# Designing a minibinder for a phage head-tail connector protein

A phenylalanine ends the chain of our target, a phage head-tail connector protein from Clostridiaceae, and offers its aromatic ring to a 79-residue minibinder. Nothing here is measured: structures and effects on binding all come from a model.

Target: MELKELIKLELKHLNIEASDEIIELELEKAKIDICTYCNILEVPLGLKNTLVNITLGYINSKINGSDDENLKSIQEGDTTLTFNSKESTSKEVVFNNNIKVLNKFRTLSF

Starting binder: SEEEKIEKKVEKKLENPEAFENELKEFFEHPNEKELLKLKVANKVLKRRGGKMEKIFEKLVKKIKDKDFKKALLKALNQ

Predicted structure:
């Protein structure tokens, strides 16, 4: 089963609605974050479940954290900046919850 | 001959010592034991060459905060 299809099944199970565009975007963000942190070129098989978990958390953070805060922030101006800060914090928490397993895959380039 | 491969890569990395030092600093923030052979070989190369990078490597090892990894590394370096 392809990763995108697995993510769609998990989202359905969680009652989270996300467009294919959002799923693809957050999946690529998760891959980049993992590869940058571990100093690797592609996500290895041993991190497949971790990639799925991070991607699901990123999608949930974007959809559930953003929509309610966006509607209120638009009316007050300065609180728009607060919305961006909250979204970043949620993604950092999602990534950091997986840090112990990610540390096992960090590399040296020599 | 995996050690020979690592050794040649370390020799090439030493052509840019600042980049080599920065990579080690970054790795030591969140190290793992899978890379211990590479560090053992790097230490061997640096001890043969001597000089500034040998001392820098020793300083970086002393600064490692992960005590379990530091203990494992020091054990590997004494082999």

The binder's first three helices surround the target's F110, while a binder loop meets the target's N103, K104 and R106. Each variant makes one swap in the best design so far.

## Variant 1

Problem. The binder's F27, in helix 2, rests against the target's T107 and L108. Imagine a version differing only by F27R. How does its predicted affinity compare?

Solution. It is far lower. The model finds no convincing arrangement of the complex, probably because a charged side chain replaces the ring covering the target's hydrophobic L108.

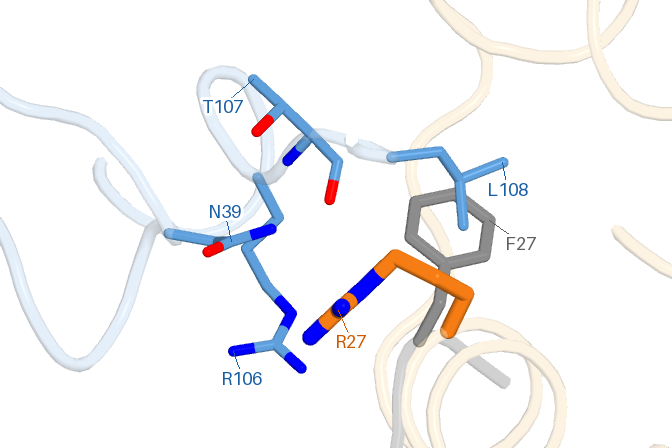
F27R, overlaid on the earlier pose near R106, T107 and L108, with the old side chain gray, the new one orange and target residues blue. Each close-up shows one of several predicted models, with close polar atoms joined by dashes; only those that persist from model to model count as bonds in the text.

## Variant 2

Problem. The binder's L39, in helix 3, touches the target's L108. Does L39M make the modelled association less stable?

Solution. Yes, it does. Methionine still reaches L108, but the binder's F27 loses contact with the target's T107. The longer, more flexible chain may disturb the packing nearby.

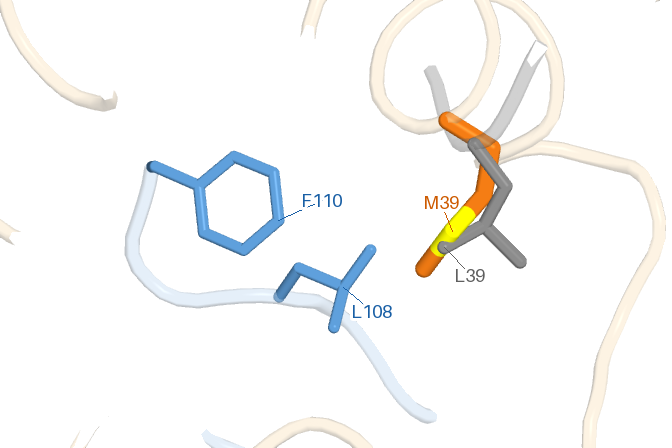
L39M beside the target's L108 and F110.

## Variant 3

Problem. The binder's K13, in helix 1, hydrogen-bonds to the target's S109 and lies against S109 and F110. If we introduce K13Y, does predicted binding go down?

Solution. No, it goes up, and this becomes the best design so far. Tyrosine gives up the S109 contacts but keeps F110, suggesting that an aromatic neighbor for that ring is worth more than the hydrogen bond.

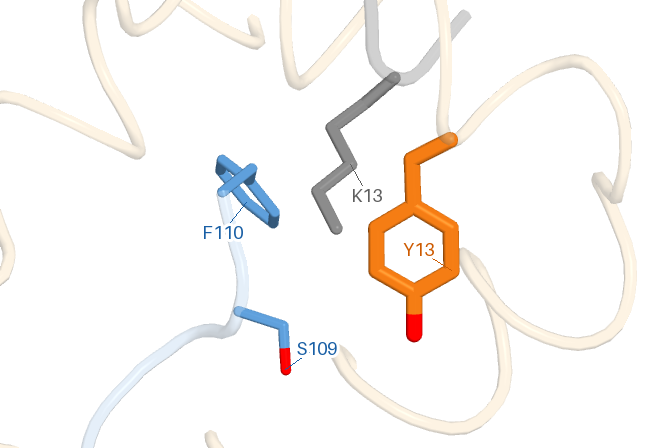
K13Y beside the target's S109 and F110.

## Variant 4

Problem. The binder's E23, in helix 2, touches the target's L108 and S109 and hydrogen-bonds to the serine's side chain and backbone. How does E23R affect predicted binding?

Solution. Very negatively. Arginine touches the target's N39 and L108 and bonds to the T107 backbone, but loses S109 and sits near the positive R106. The binder's K38 also loses its hydrogen bond to L108. Repulsion and crowding plausibly both contribute.

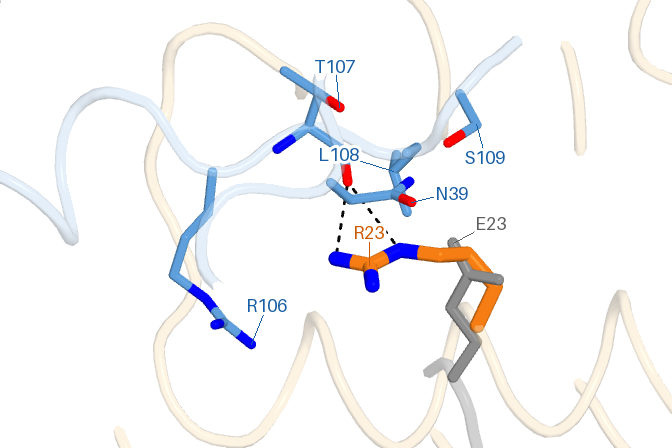
E23R among the target's N39, R106, T107, L108 and S109.

## Variant 5

Problem. Imagine instead E23V, which puts a small hydrophobic group where the binder's glutamate bonds to the target's S109. How does predicted affinity compare?

Solution. It is lower. Valine touches the target's F110 but cannot make those hydrogen bonds. The binder's Y13 gains contact with S109, while its I6 loses a contact with F110. The added hydrophobic surface apparently does not compensate.

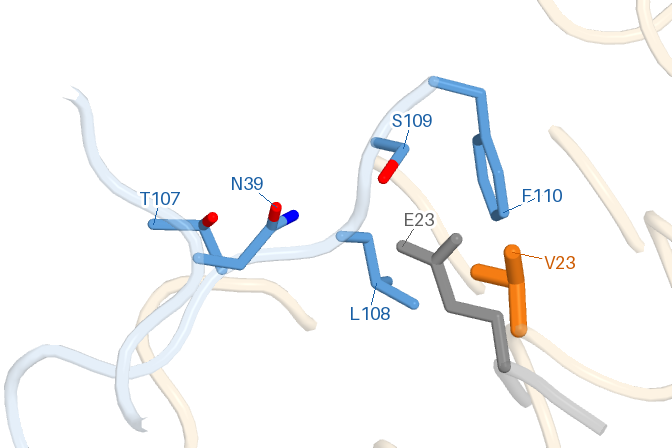
E23V near the target's L108, S109 and F110.

## Variant 6

Problem. E23D shortens the binder's link to the target's S109 by one carbon and keeps its charge. Does the modelled association become less stable?

Solution. Yes, much less, and no reliable pose emerges. Negative charge alone is not enough; the shorter chain may leave its carboxylate poorly placed for hydrogen bonding.

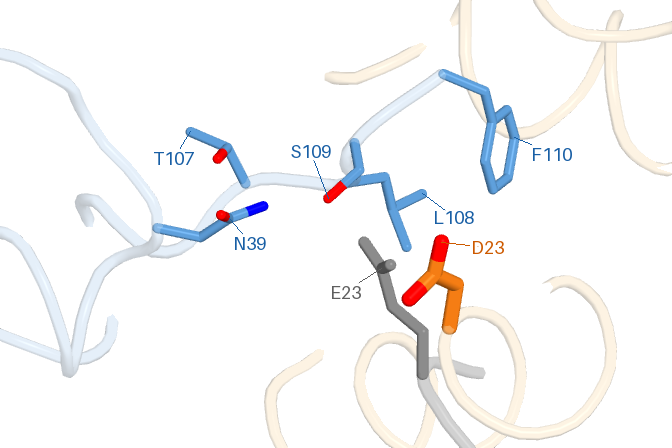
E23D, overlaid on the earlier pose near the target's L108 and S109.

## Variant 7

Problem. If we introduce E23Y, replacing the binder's glutamate against the target's L108 and S109 with a ring, does predicted binding go down?

Solution. Yes, it drops sharply. The model cannot place the binder with confidence, perhaps because tyrosine is too bulky for this spot.

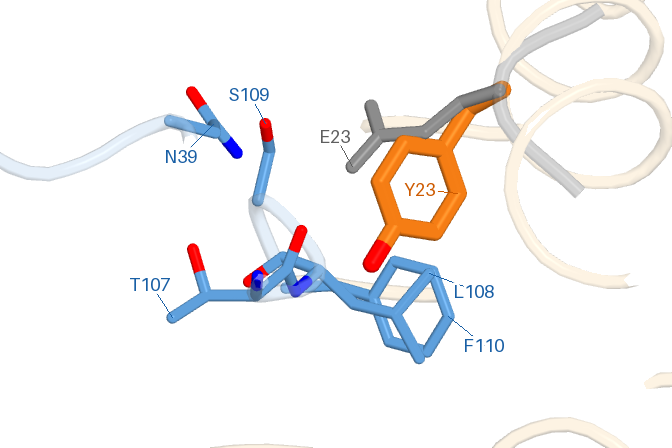
E23Y, overlaid on the earlier pose near the target's L108, S109 and F110.

## Variant 8

Problem. The binder's K38, in helix 3, lies along the target's L108 and F110 and hydrogen-bonds to the backbone of both. How does K38E affect predicted binding?

Solution. It suffers badly, with no dependable pose. Glutamate cannot donate hydrogen bonds to backbone oxygens, and the carboxylate ending the target chain may repel it.

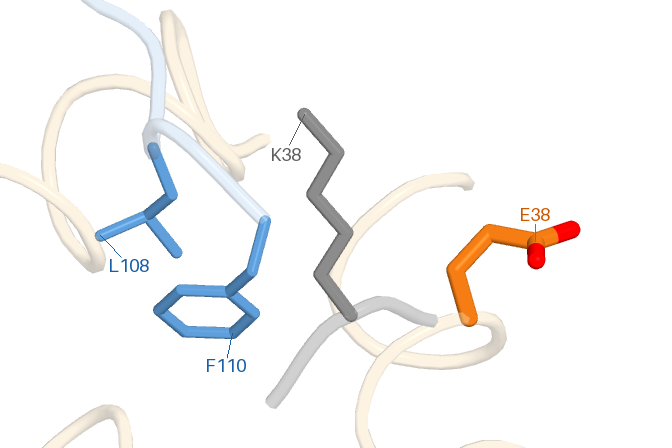
K38E, overlaid on the earlier pose near the target's L108 and F110.

## Variant 9

Problem. The binder's L24, in helix 2, touches the target's F110. Imagine a version with L24K. How does its predicted affinity compare?

Solution. It is much lower, and the complex is left uncertain. Lysine probably brings a charge into the hydrophobic lining around F110.

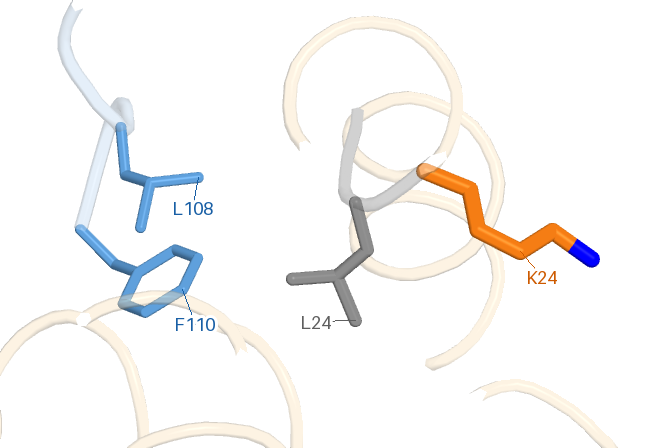
L24K, overlaid on the earlier pose near the target's L108 and F110.

## Variant 10

Problem. The binder's E26, in helix 2, hydrogen-bonds through its backbone to the target's R106. Does E26L make the modelled association less stable?

Solution. Yes, greatly, leaving no credible pose. Leucine could keep a backbone bond, so the missing charge is a likelier cause: E26 also forms a salt bridge with R106 in the starting design.

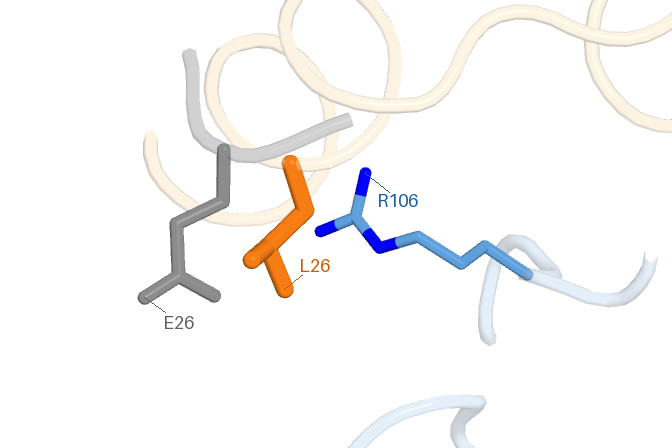
E26L, overlaid on the earlier pose near the target's R106.

## Variant 11

Problem. E23G removes the binder side chain that touches the target's L108 and bonds to S109. If we introduce it, does predicted binding go down?

Solution. No, it holds roughly steady, and the best design so far keeps E23. Glycine only grazes L108. The binder's Y13 and H30 gain contacts with the target's S109 and Y37 respectively, while its I6 loses F110. The S109 hydrogen bonds thus seem dispensable, and an ill-fitting side chain may cost more than an absent one.

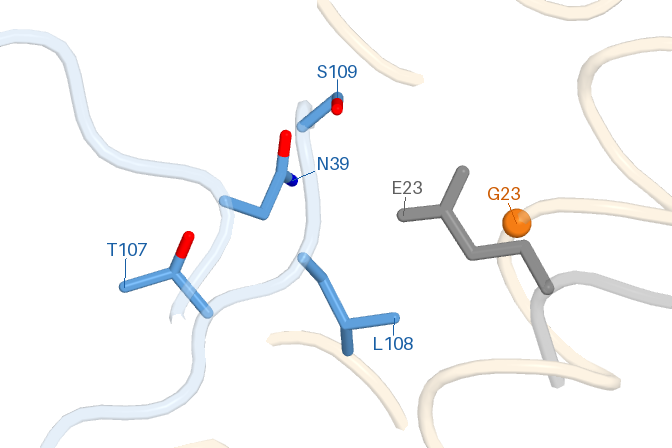
E23G near the target's T107, L108 and S109.

## Variant 12

Problem. The binder's E35, in helix 3, lies against the target's T107 and L108 and hydrogen-bonds to the L108 backbone. How does E35K affect predicted binding?

Solution. Very unfavorably, and the model settles on no clear pose. Lysine cannot accept a hydrogen bond as glutamate can, and it adds positive charge near the binder's own K38; either could matter.

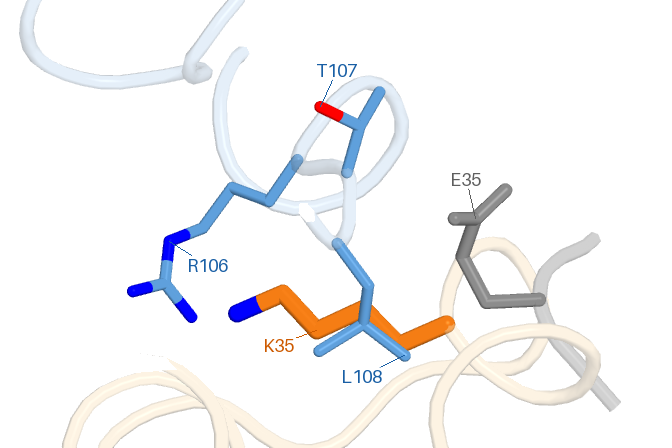
E35K, overlaid on the earlier pose near the target's R106, T107 and L108.

## Variant 13

Problem. Imagine E26A, which trims the binder residue whose backbone bonds to the target's R106. How does predicted affinity compare?

Solution. It is far lower, without a trustworthy pose. Both small alanine and larger leucine fare badly, which points to the loss of the carboxylate more than to size.

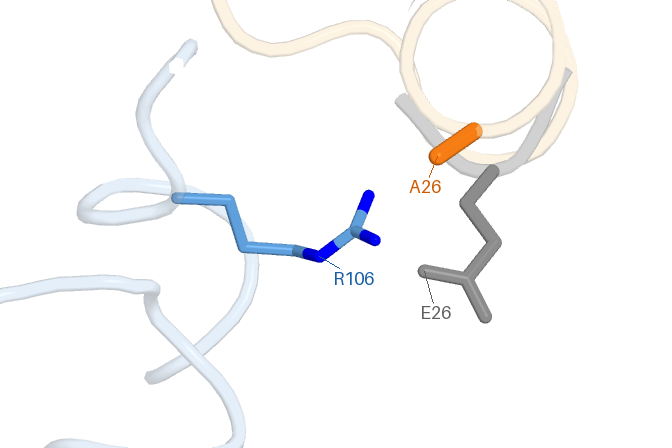
E26A, overlaid on the earlier pose near the target's R106.

## Variant 14

Problem. The binder's K9, in helix 1, rests on the target's F110. Does K9L make the modelled association less stable?

Solution. Yes, much less, and the binder's placement becomes uncertain. The contacts do not explain this, since leucine ordinarily suits an aromatic neighbor. Lysine's reach or charge may matter.

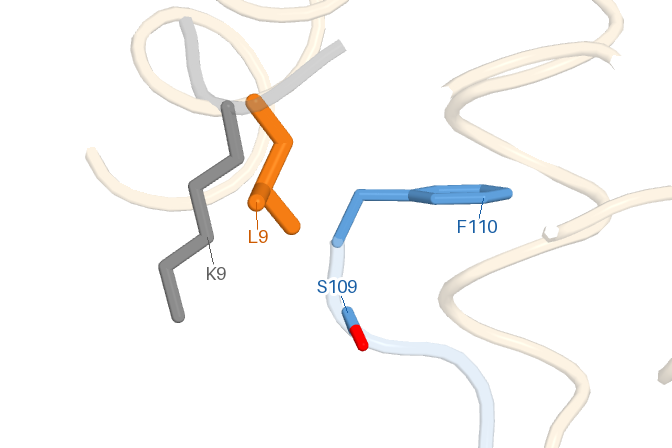
K9L, overlaid on the earlier pose near the target's S109 and F110.

## Variant 15

Problem. If we introduce E23T, putting a short hydroxyl-bearing chain where the binder's glutamate bonds to the target's S109, does predicted binding go down?

Solution. Yes, it drops. Threonine merely brushes the target's L108 and makes no S109 bonds, and the binder's I6 loses F110. Glycine shares these losses without the penalty, so the branched shape common to threonine and valine may fit poorly.

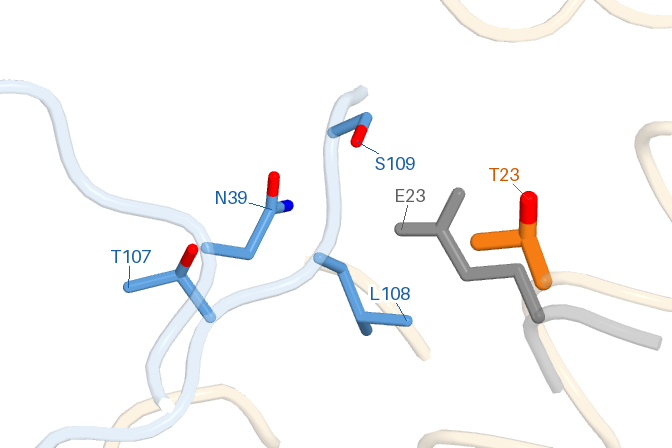
E23T near the target's T107, L108 and S109.

## Variant 16

Problem. The binder's N32, in the loop after helix 2, touches the target's K104 and hydrogen-bonds to the backbones of N103 and R106. How does N32H affect predicted binding?

Solution. It falls steeply, and no convincing complex forms in the model. Asparagine's compact amide can donate and accept hydrogen bonds at once, and the larger ring probably cannot match its geometry.

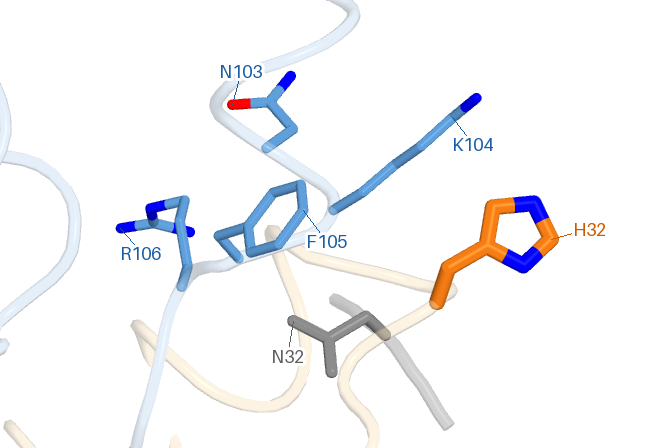
N32H, overlaid on the earlier pose near the target's N103, K104, F105 and R106.

## Variant 17

Problem. Imagine E35S, shortening the binder residue that touches the target's T107 and L108 and bonds to the L108 backbone. How does predicted affinity compare?

Solution. It is much lower. Serine still touches L108 but loses T107 and the hydrogen bond, likely for lack of reach. The binder's K34 gains the target's F105, but the binder's H30 lets go of R106, and its I6 of F110.

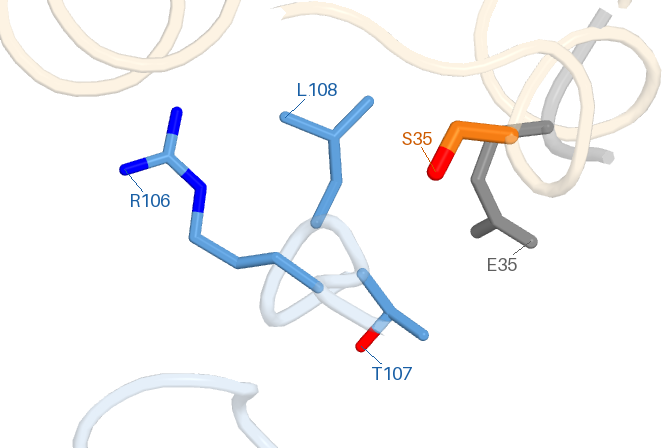
E35S near the target's R106, T107 and L108.

## Variant 18

Problem. E35Q replaces the binder's carboxylate beside the target's T107 and L108 with an amide. Does the modelled association become less stable?

Solution. No, it becomes more stable, and the best design so far now carries K13Y and E35Q. Glutamine keeps the same contacts, including the L108 backbone bond, so contacts alone do not explain the gain. A neutral group of the same length may be easier to bury.

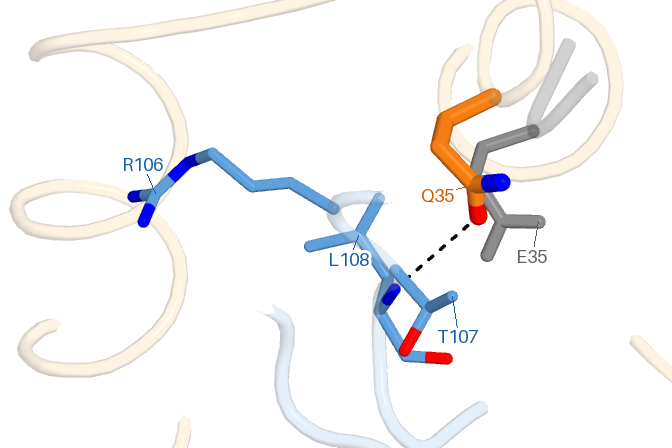
E35Q near the target's R106, T107 and L108.

## Variant 19

Problem. If we introduce K38R, keeping the positive charge where the binder bonds to the backbone of the target's L108 and F110, does predicted binding go down?

Solution. Yes, it drops sharply, with no reliable pose. Since glutamate also fares badly, the site seems to need both lysine's charge and its slim shape, which arginine's broad tip lacks.

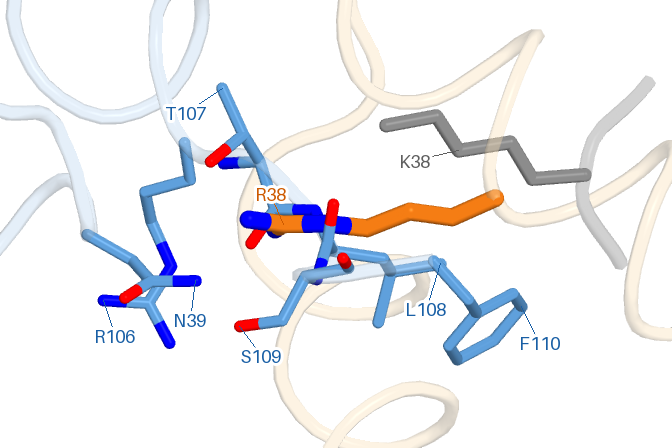
K38R, overlaid on the earlier pose near the target's L108, S109 and F110.

## What this target wants from a binder

The best design overall carries K13Y and E35Q. It is predicted to bind better than the start, with a confidently modelled interface.

Final binder: SEEEKIEKKVEKYLENPEAFENELKEFFEHPNEKQLLKLKVANKVLKRRGGKMEKIFEKLVKKIKDKDFKKALLKALNQ

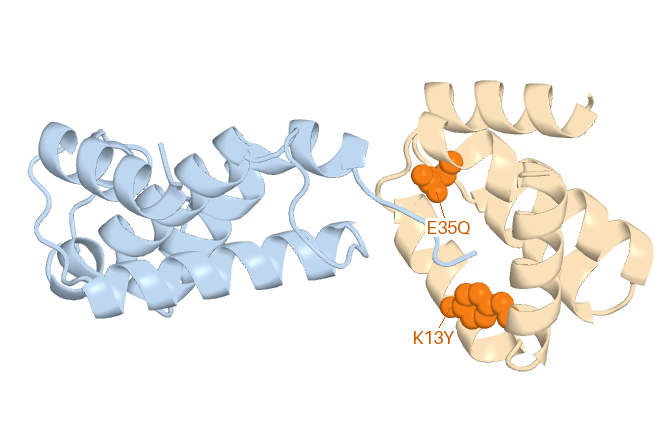
The final complex, with the target pale blue, the binder pale orange and side chains that differ from the start shown as orange spheres.

The predictions favor a largely hydrophobic enclosure for the target's L108 and F110. The binder's I6, K9, V10, Y13, F20 and A42 surround F110, while its F27 and L39 cover L108. Tyrosine is preferred to lysine at binder position 13, but K9 and L39 are best left as they are. Avoid positive charges at 24 and 27.

They also favor precisely sized polar groups along the target's backbone: on the binder, asparagine at 32, glutamine at 35 and lysine at 38. The binder's E26 supplies an acidic partner for the target's R106, which the binder's H30 also holds. At binder position 23, glutamate works and glycine is tolerated, whereas the bulky, branched and shorter acidic replacements tried all weaken predicted binding. Keeping a charge is no guarantee, as E23D and K38R show: length and shape appear to matter too.